Mutating an antibody Fv against a bacterial DUF5679 domain-containing protein

The starting design was an antibody Fv of 232 residues, modelled against a bacterial DUF5679 domain-containing protein. All structures and binding effects described here came from computation, and none is an experimental result.

Target sequence: MIKKILAPVQAWILLQGKCVGCGRNLSGAKKVEISGSLQKVICRCSRIYVFDKRRGRYHRATFEEAGYGKN

Starting design: VH: QVQLVESGGGLVKPGGSLRLSCAASGFTFSRNTMSWVRQAPGKGLEWVGRIDGKLLNYTTDYAAPVKGRFTFSRDDSKNTLYLQMSSLKTEDTALYYCTTDLPREELFLHYTMYWGQGTLVTVSS VL: DIQMTQSPSSLSASVGDRVTITCRASQSVSDDLNWYQQKPGKAPKFLIYAASRLGGGVPSRFRGSGSGTDFTLTISSLQPEDFATYYCQQEKEGPWTFGQGTKVEIK

Co-folded model of the target and the binder:
């Protein structure tokens, strides 16, 4: 029940440029360049996003994009 | 149960040094940004600085009055935050709090902030 | 550095009064603004975050509003336990500065 509702809500929160977890503005979060168009964006609550500079959009980082399993 | 306990405060002369500790429990310490906030007797709150967690490469940020004199560090294996103070001045006299904030995993747009009880530093001739 | 200025510095009020405290930032902090309550001898208590969101266990008589540079904390019906000093704090960019505080006293 909750997970079915949460995906559209998460997308809406990310369209506002806010961390899904803590609600802080991602514009002030730490950024690490992945490529010329992509940045890894790390909220201080430790949630990780990817910002696509060409589209001006965030998405929640996948395990691979976050670097989990790489140490 | 989240708990933060500061220690190491005391009386020190101007120009002296002191190391404060903040023992943390009840959360994944290595992931959290930790802050120090101080309050001079009868005065307001003053942010001292922060040290980020492992994912943010332990980056530090300090308030101007303490820059170059205070150094934050942390030992994630001991769940302990440190504040090394040097070249202490009488205006550094204050109750020093450590703080952190945690999101609640089951909620959106939510976090809770935790404070220790504070440890008193008195800088006096 | 972003300077935070609270008004008034102190106020006197009676139980049941509506109390309004303002906080002004020297430059925009968006909605990255917290409010804290502090009673003598105690650590500050987290009241409001993101300008308007209530902290856990905070009574609904507390309301935060504003964005950008001008922010307001309102207590709709003051209770005996609300006599305290209130602080705003911006977290837009470091240093994460506090306002100077507003002392709410019994009339």

With each chain numbered sequentially, the interface looked like this. In heavy-chain CDR-H3, F108 lay against the target's helical L6, V9, Q10 and I13, while L109 and H110 made backbone hydrogen bonds to the target loop at V20 and G21. Heavy-chain D101 and Y111 engaged target R24, and CDR-H1 and CDR-H2 reached the region around target I42 and S46. Light-chain D31 and D32 hydrogen-bonded to target N25, and light-chain E91 formed salt bridges with target R24 and R44.

Each variant was built on the best design so far, called the parent, and compared with it.

1. Heavy-chain T33Y with heavy-chain L109W was predicted to weaken binding. T33 had only grazed target R44, whereas L109 had rested against target I13 and G23 and bonded through its backbone to V20 and G21. The variant could not be placed reliably, so its contacts were unknown. Tryptophan may have been too bulky beside that loop, but the two mutations could not be judged separately.

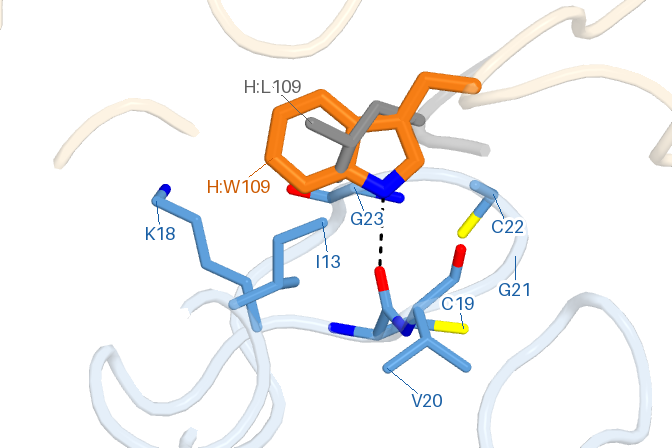
Heavy-chain L109W near target I13 and K18 to G23, with the old side chain in gray, the new one in orange and target residues in blue. Here and below, any dashes link polar atoms that lie close in one sampled model; the description keeps to bonds found in a majority of the models.

2. Heavy-chain L109G alone was expected to give a weaker binder, again without a dependable pose. Glycine can still make backbone hydrogen bonds, but it has no side chain to cover target I13 and adds flexibility. The leucine probably supplied useful hydrophobic contact and helped steady the loop.

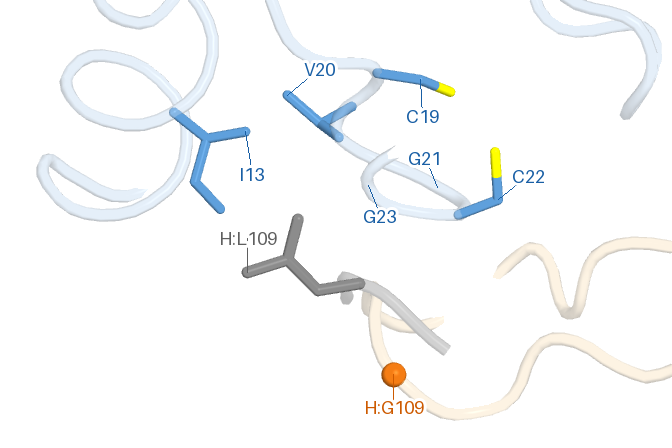
Heavy-chain L109G beside target I13 and C19 to G23.

3. Combining heavy-chain P103F with light-chain S30D was predicted to weaken binding. The proline had sat against target C45, and the serine had brushed target N25. No trustworthy binding mode emerged. Losing proline's constraint on CDR-H3, or adding an acid beside light-chain D31 and D32, could have been responsible.

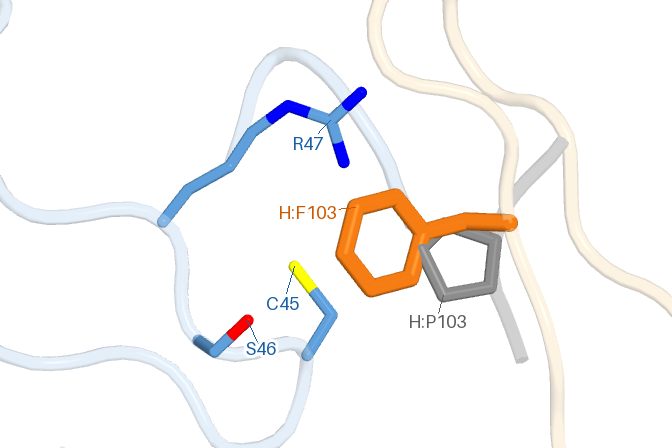
Heavy-chain P103F with target C45, S46 and R47.

4. Light-chain K92L, in CDR-L3, was predicted to strengthen binding and became the parent. The lysine had skimmed target S27, and the leucine lay only loosely against N25, S27 and G28. Light-chain D32 gained contact with target R24 and a hydrogen bond to the N25 backbone, while heavy-chain L56 and L109 lost contact with target R44 and G23, respectively. Removing a positive charge near this basic surface may have let the light chain settle closer.

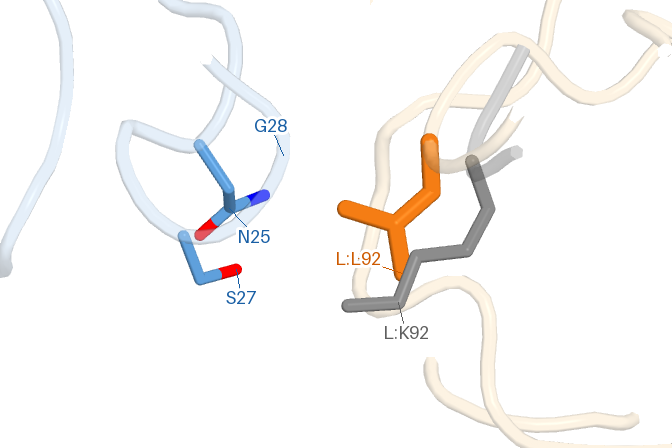
Light-chain K92L next to target N25, S27 and G28.

5. With heavy-chain Y111K, the design was expected to be a weaker binder. The tyrosine had covered target C22 and R24 and hydrogen-bonded to R24; lysine instead put a positive charge beside that arginine. Heavy-chain D101 and light-chain E91 both lost salt bridges to target R44. Loss of the ring, compounded by repulsion, probably outweighed a new backbone hydrogen bond from heavy-chain R104 to target R47.

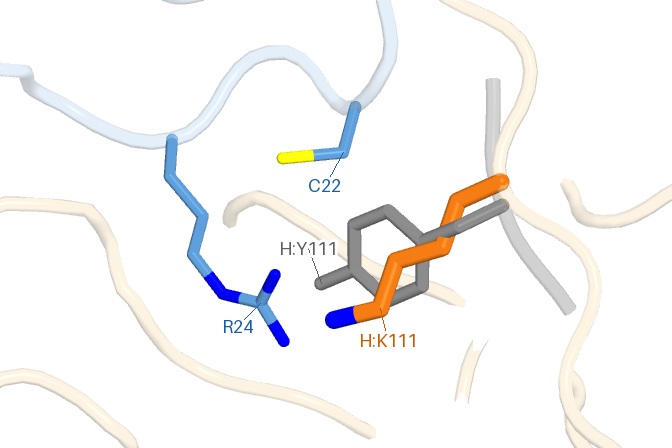
Heavy-chain Y111K alongside target C22 and R24.

6. Heavy-chain L107T plus light-chain D31A was predicted to weaken binding sharply. L107 had been marginal to target V20 and G21, but D31 had made a salt bridge with target K18 and a hydrogen bond to N25. Alanine can do neither, making it the likelier culprit, although the pose was unresolved and neither mutation was tested alone.

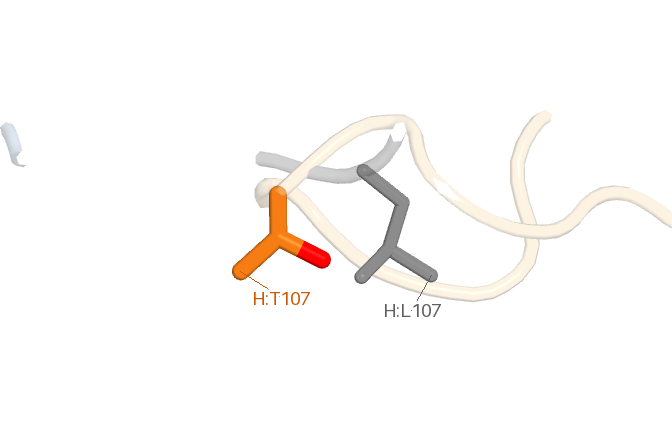
Heavy-chain L107T, with the variant laid onto the parent's pose and no target residue near enough to draw.

7. The variant carrying heavy-chain R31L and light-chain W96R was expected to be a much weaker binder. R31 had made a backbone hydrogen bond to target S46, and W96 had leaned on target R44. The complex could not be modelled with confidence, but replacing an aromatic partner of R44 with another arginine plausibly introduced repulsion.

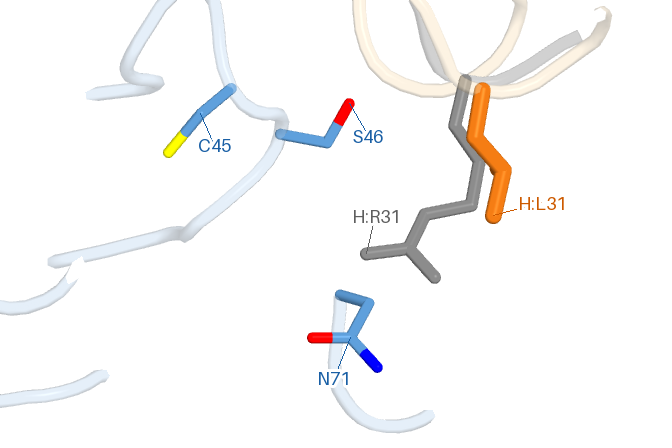
Heavy-chain R31L near target C45, S46 and N71, with the variant laid onto the parent's pose.

8. A large weakening of binding was predicted for heavy-chain L109F with heavy-chain M113S. L109 had contacted target I13 and bonded to the V20 and G21 backbone, while M113 had only fringed target R24. No reliable pose was found. Phenylalanine, like tryptophan, may have fitted poorly here, though M113S could also have disturbed the base of CDR-H3.

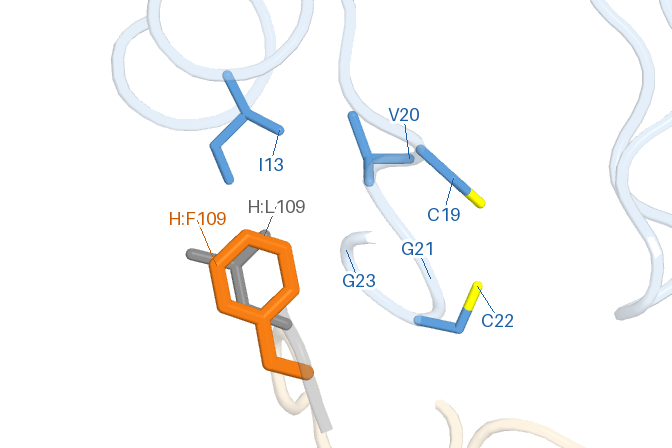
Heavy-chain L109F beside target I13 and C19 to G23.

9. On its own, heavy-chain L109R was expected to make a far weaker binder, and its placement remained uncertain. A long, charged side chain is a poor substitute for leucine against hydrophobic target I13. Together with the glycine and aromatic variants, this suggested a preference for a medium-sized aliphatic residue.

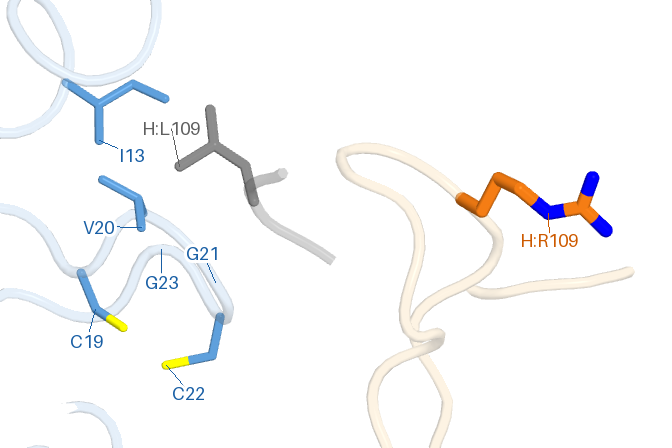
Heavy-chain L109R near target I13 and C19 to G23, with the variant laid onto the parent's pose.

10. Heavy-chain T33Y with light-chain S30I was predicted to strengthen binding, and both were carried forward. Y33 lay firmly against target R44, which threonine had scarcely reached, and I30 traded serine's hydrogen bond to target N25 for close side-chain contact. Light-chain E91 gained contact and a backbone hydrogen bond with R44, although heavy-chain D101 lost its salt bridge there. Aromatic rings suit arginine's flat, charged end, but either mutation could have supplied the gain. The result also pointed toward L109W as the problem in the first variant.

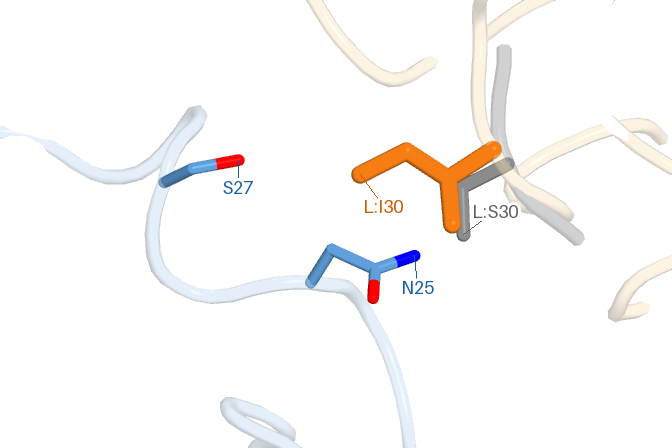
Light-chain S30I with target N25 and S27.

11. Pairing heavy-chain L55M with heavy-chain D101N was predicted to weaken binding greatly. Leucine's light contacts with target I42, S46, I48 and Y68 gave way to methionine resting on Y68. N101 hardly met target R24, where aspartate had formed a salt bridge, and light-chain E91 lost some contact with target R44. The missing charge seemed the likelier cause, without being isolated.

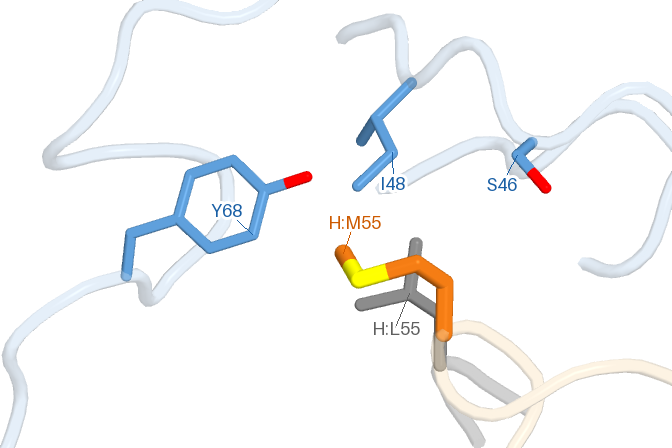
Heavy-chain L55M among target S46, I48 and Y68.

12. Heavy-chain L56R and light-chain E91R together were expected to yield a much weaker binder. L56 had lain against target K30 and I42, and E91 had bridged target R24 and R44. The variant had no dependable pose. Both mutations introduced arginine where the target was already positive, so repulsion was a reasonable explanation.

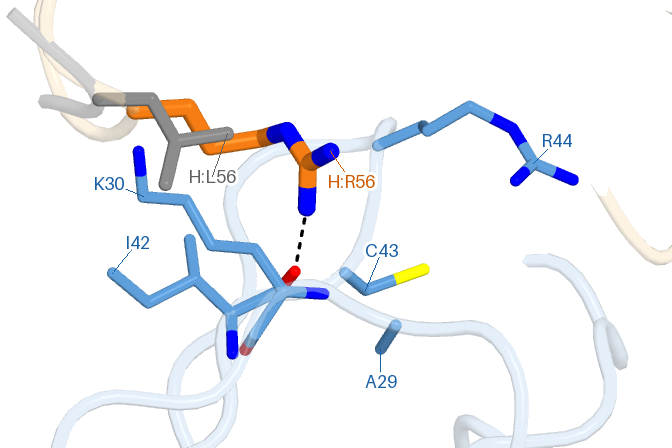
Heavy-chain L56R near target A29, K30, I42, C43 and R44.

13. Light-chain E91D with light-chain E93I was expected to be a stronger binder and became the next parent. D91 kept the glutamate's interactions, including the salt bridges to target R24 and R44, and light-chain position 93 made no lasting contact before or after. The contacts therefore did not explain the gain or show which mutation mattered.

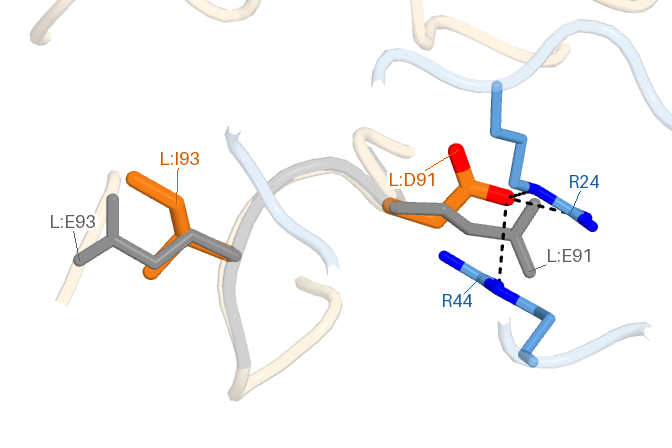
Light-chain E91D and E93I, shown with target R24 and R44.

14. Heavy-chain R31P plus light-chain D32P was predicted to weaken binding severely. R31 had made its backbone hydrogen bond to target S46, while D32 had contacted target R24 and bonded to both the side chain and backbone of N25. No convincing pose remained. Proline lacks a polar side chain and restricts the backbone, so either loop may have lost its fit.

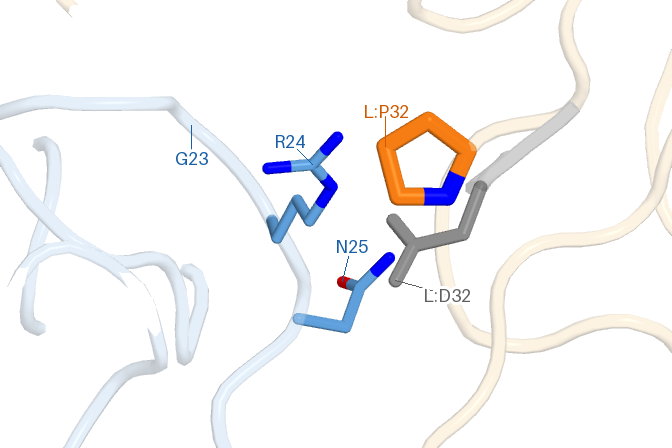
Light-chain D32P near target G23, R24 and N25, with the variant laid onto the parent's pose.

15. The single mutation light-chain D91Y was expected to produce a far weaker binder. Tyrosine lay against target R24 but gave up the salt bridges to R24 and R44. Heavy-chain R50 ended up against the like-charged R44, heavy-chain Y111 lost its hydrogen bond to R24, and heavy-chain P103 left target C45. With glutamate and aspartate both accommodated, this position appeared to need a negative charge.

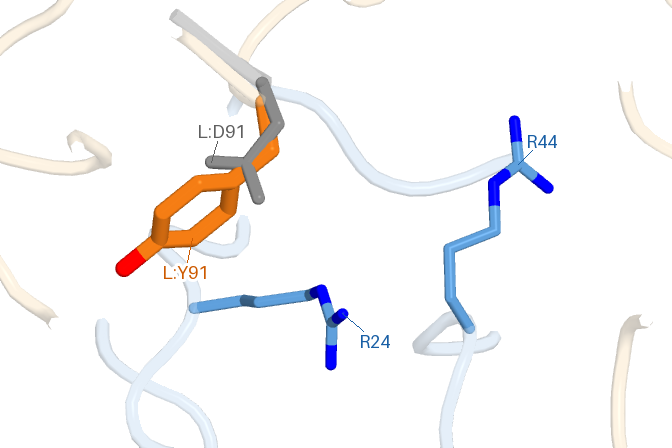
Light-chain D91Y with target R24 and R44.

16. Weaker binding was predicted for heavy-chain F108W with light-chain D31Q. Tryptophan covered the same target helix residues as phenylalanine. Q31 made a hydrogen bond to target K18 in place of the salt bridge and no longer bonded to N25. Despite new heavy-chain contacts with target K30, the backbone bonds from heavy-chain L109 to target V20 and from H110 to target G21 disappeared. The larger ring may have displaced CDR-H3, or the lost charge may have been costly.

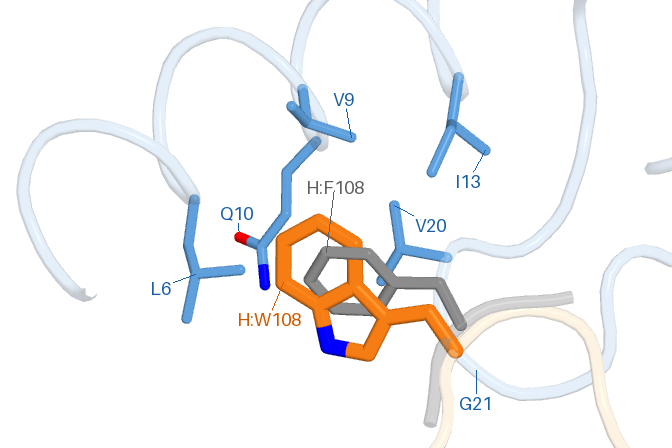
Heavy-chain F108W against target L6, V9, Q10, I13, V20 and G21.

17. Heavy-chain G53S was predicted to leave binding about the same, so the parent was kept. Glycine had made no persistent contact, and serine just reached target S46. This spot in CDR-H2 apparently had room for a small side chain but gained little from it.

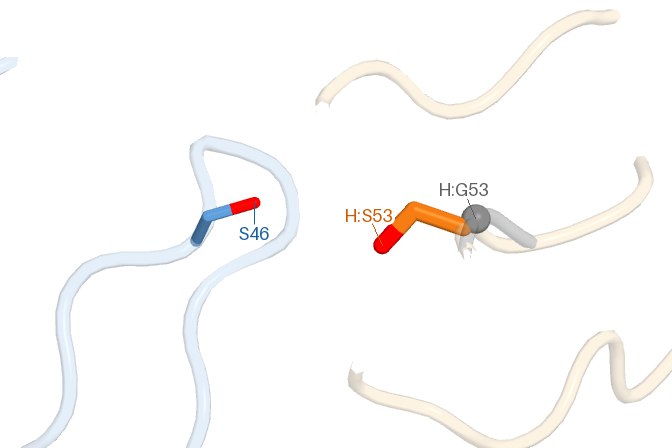
Heavy-chain G53S next to target S46.

18. Heavy-chain Y111D with light-chain V29T was expected to be a much weaker binder. D111 formed a salt bridge with target R24 but lost tyrosine's coverage of C22 and R24; light-chain position 29 stayed peripheral to target N25. Contacts appeared at target G28, K30 and Y68, yet heavy-chain L109 lost its hold on target I13, V20 and G21. Since neither charge had succeeded in replacing the tyrosine, its ring probably mattered, though V29T may have contributed.

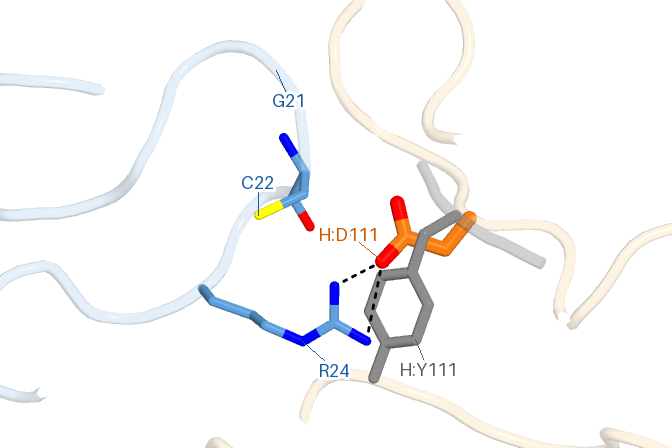
Heavy-chain Y111D beside target G21, C22 and R24.

The best design overall was variant 13, carrying heavy-chain T33Y and light-chain S30I, E91D, K92L and E93I. It was expected to be a far stronger binder than the starting design, with moderate confidence in the modelled interface.

Final design: VH: QVQLVESGGGLVKPGGSLRLSCAASGFTFSRNYMSWVRQAPGKGLEWVGRIDGKLLNYTTDYAAPVKGRFTFSRDDSKNTLYLQMSSLKTEDTALYYCTTDLPREELFLHYTMYWGQGTLVTVSS VL: DIQMTQSPSSLSASVGDRVTITCRASQSVIDDLNWYQQKPGKAPKFLIYAASRLGGGVPSRFRGSGSGTDFTLTISSLQPEDFATYYCQQDLIGPWTFGQGTKVEIK

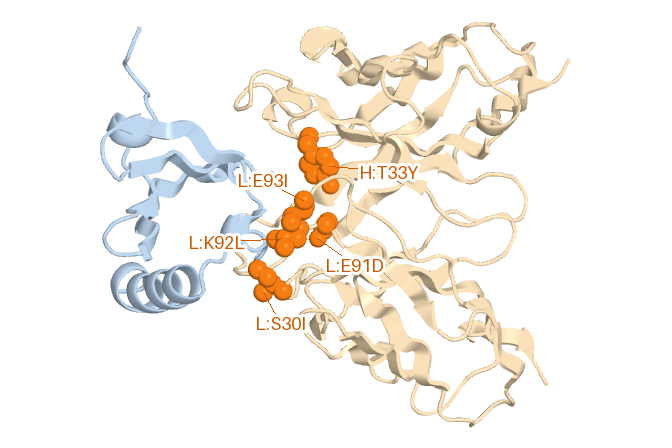
The whole final complex, with the target in pale blue, the binder in pale orange and side chains that differ from the start as orange spheres.

For this target, the predictions favored acidic and aromatic side chains around R24 and R44. The acids were light-chain D91, bridging both arginines, and heavy-chain D101 at R24. The rings were heavy-chain Y111 at R24, with heavy-chain Y33 and light-chain W96 at R44. Light-chain D31 and D32 supplied polar partners for target K18 and N25, while light-chain positions 30 and 92 accepted aliphatic residues nearby.

The models also favored heavy-chain F108 on the target helix and leucine at heavy-chain 109, with the backbone bonds to target V20 and G21 intact. Heavy-chain L55 and L56 provided hydrophobic cover around target I42. The changes to avoid, by these predictions, were adding positive charge near the target's basic residues, removing the acids that paired with them, and replacing heavy-chain L109 with something tiny, bulky or charged. Preferences drawn only from paired mutations remained the least certain.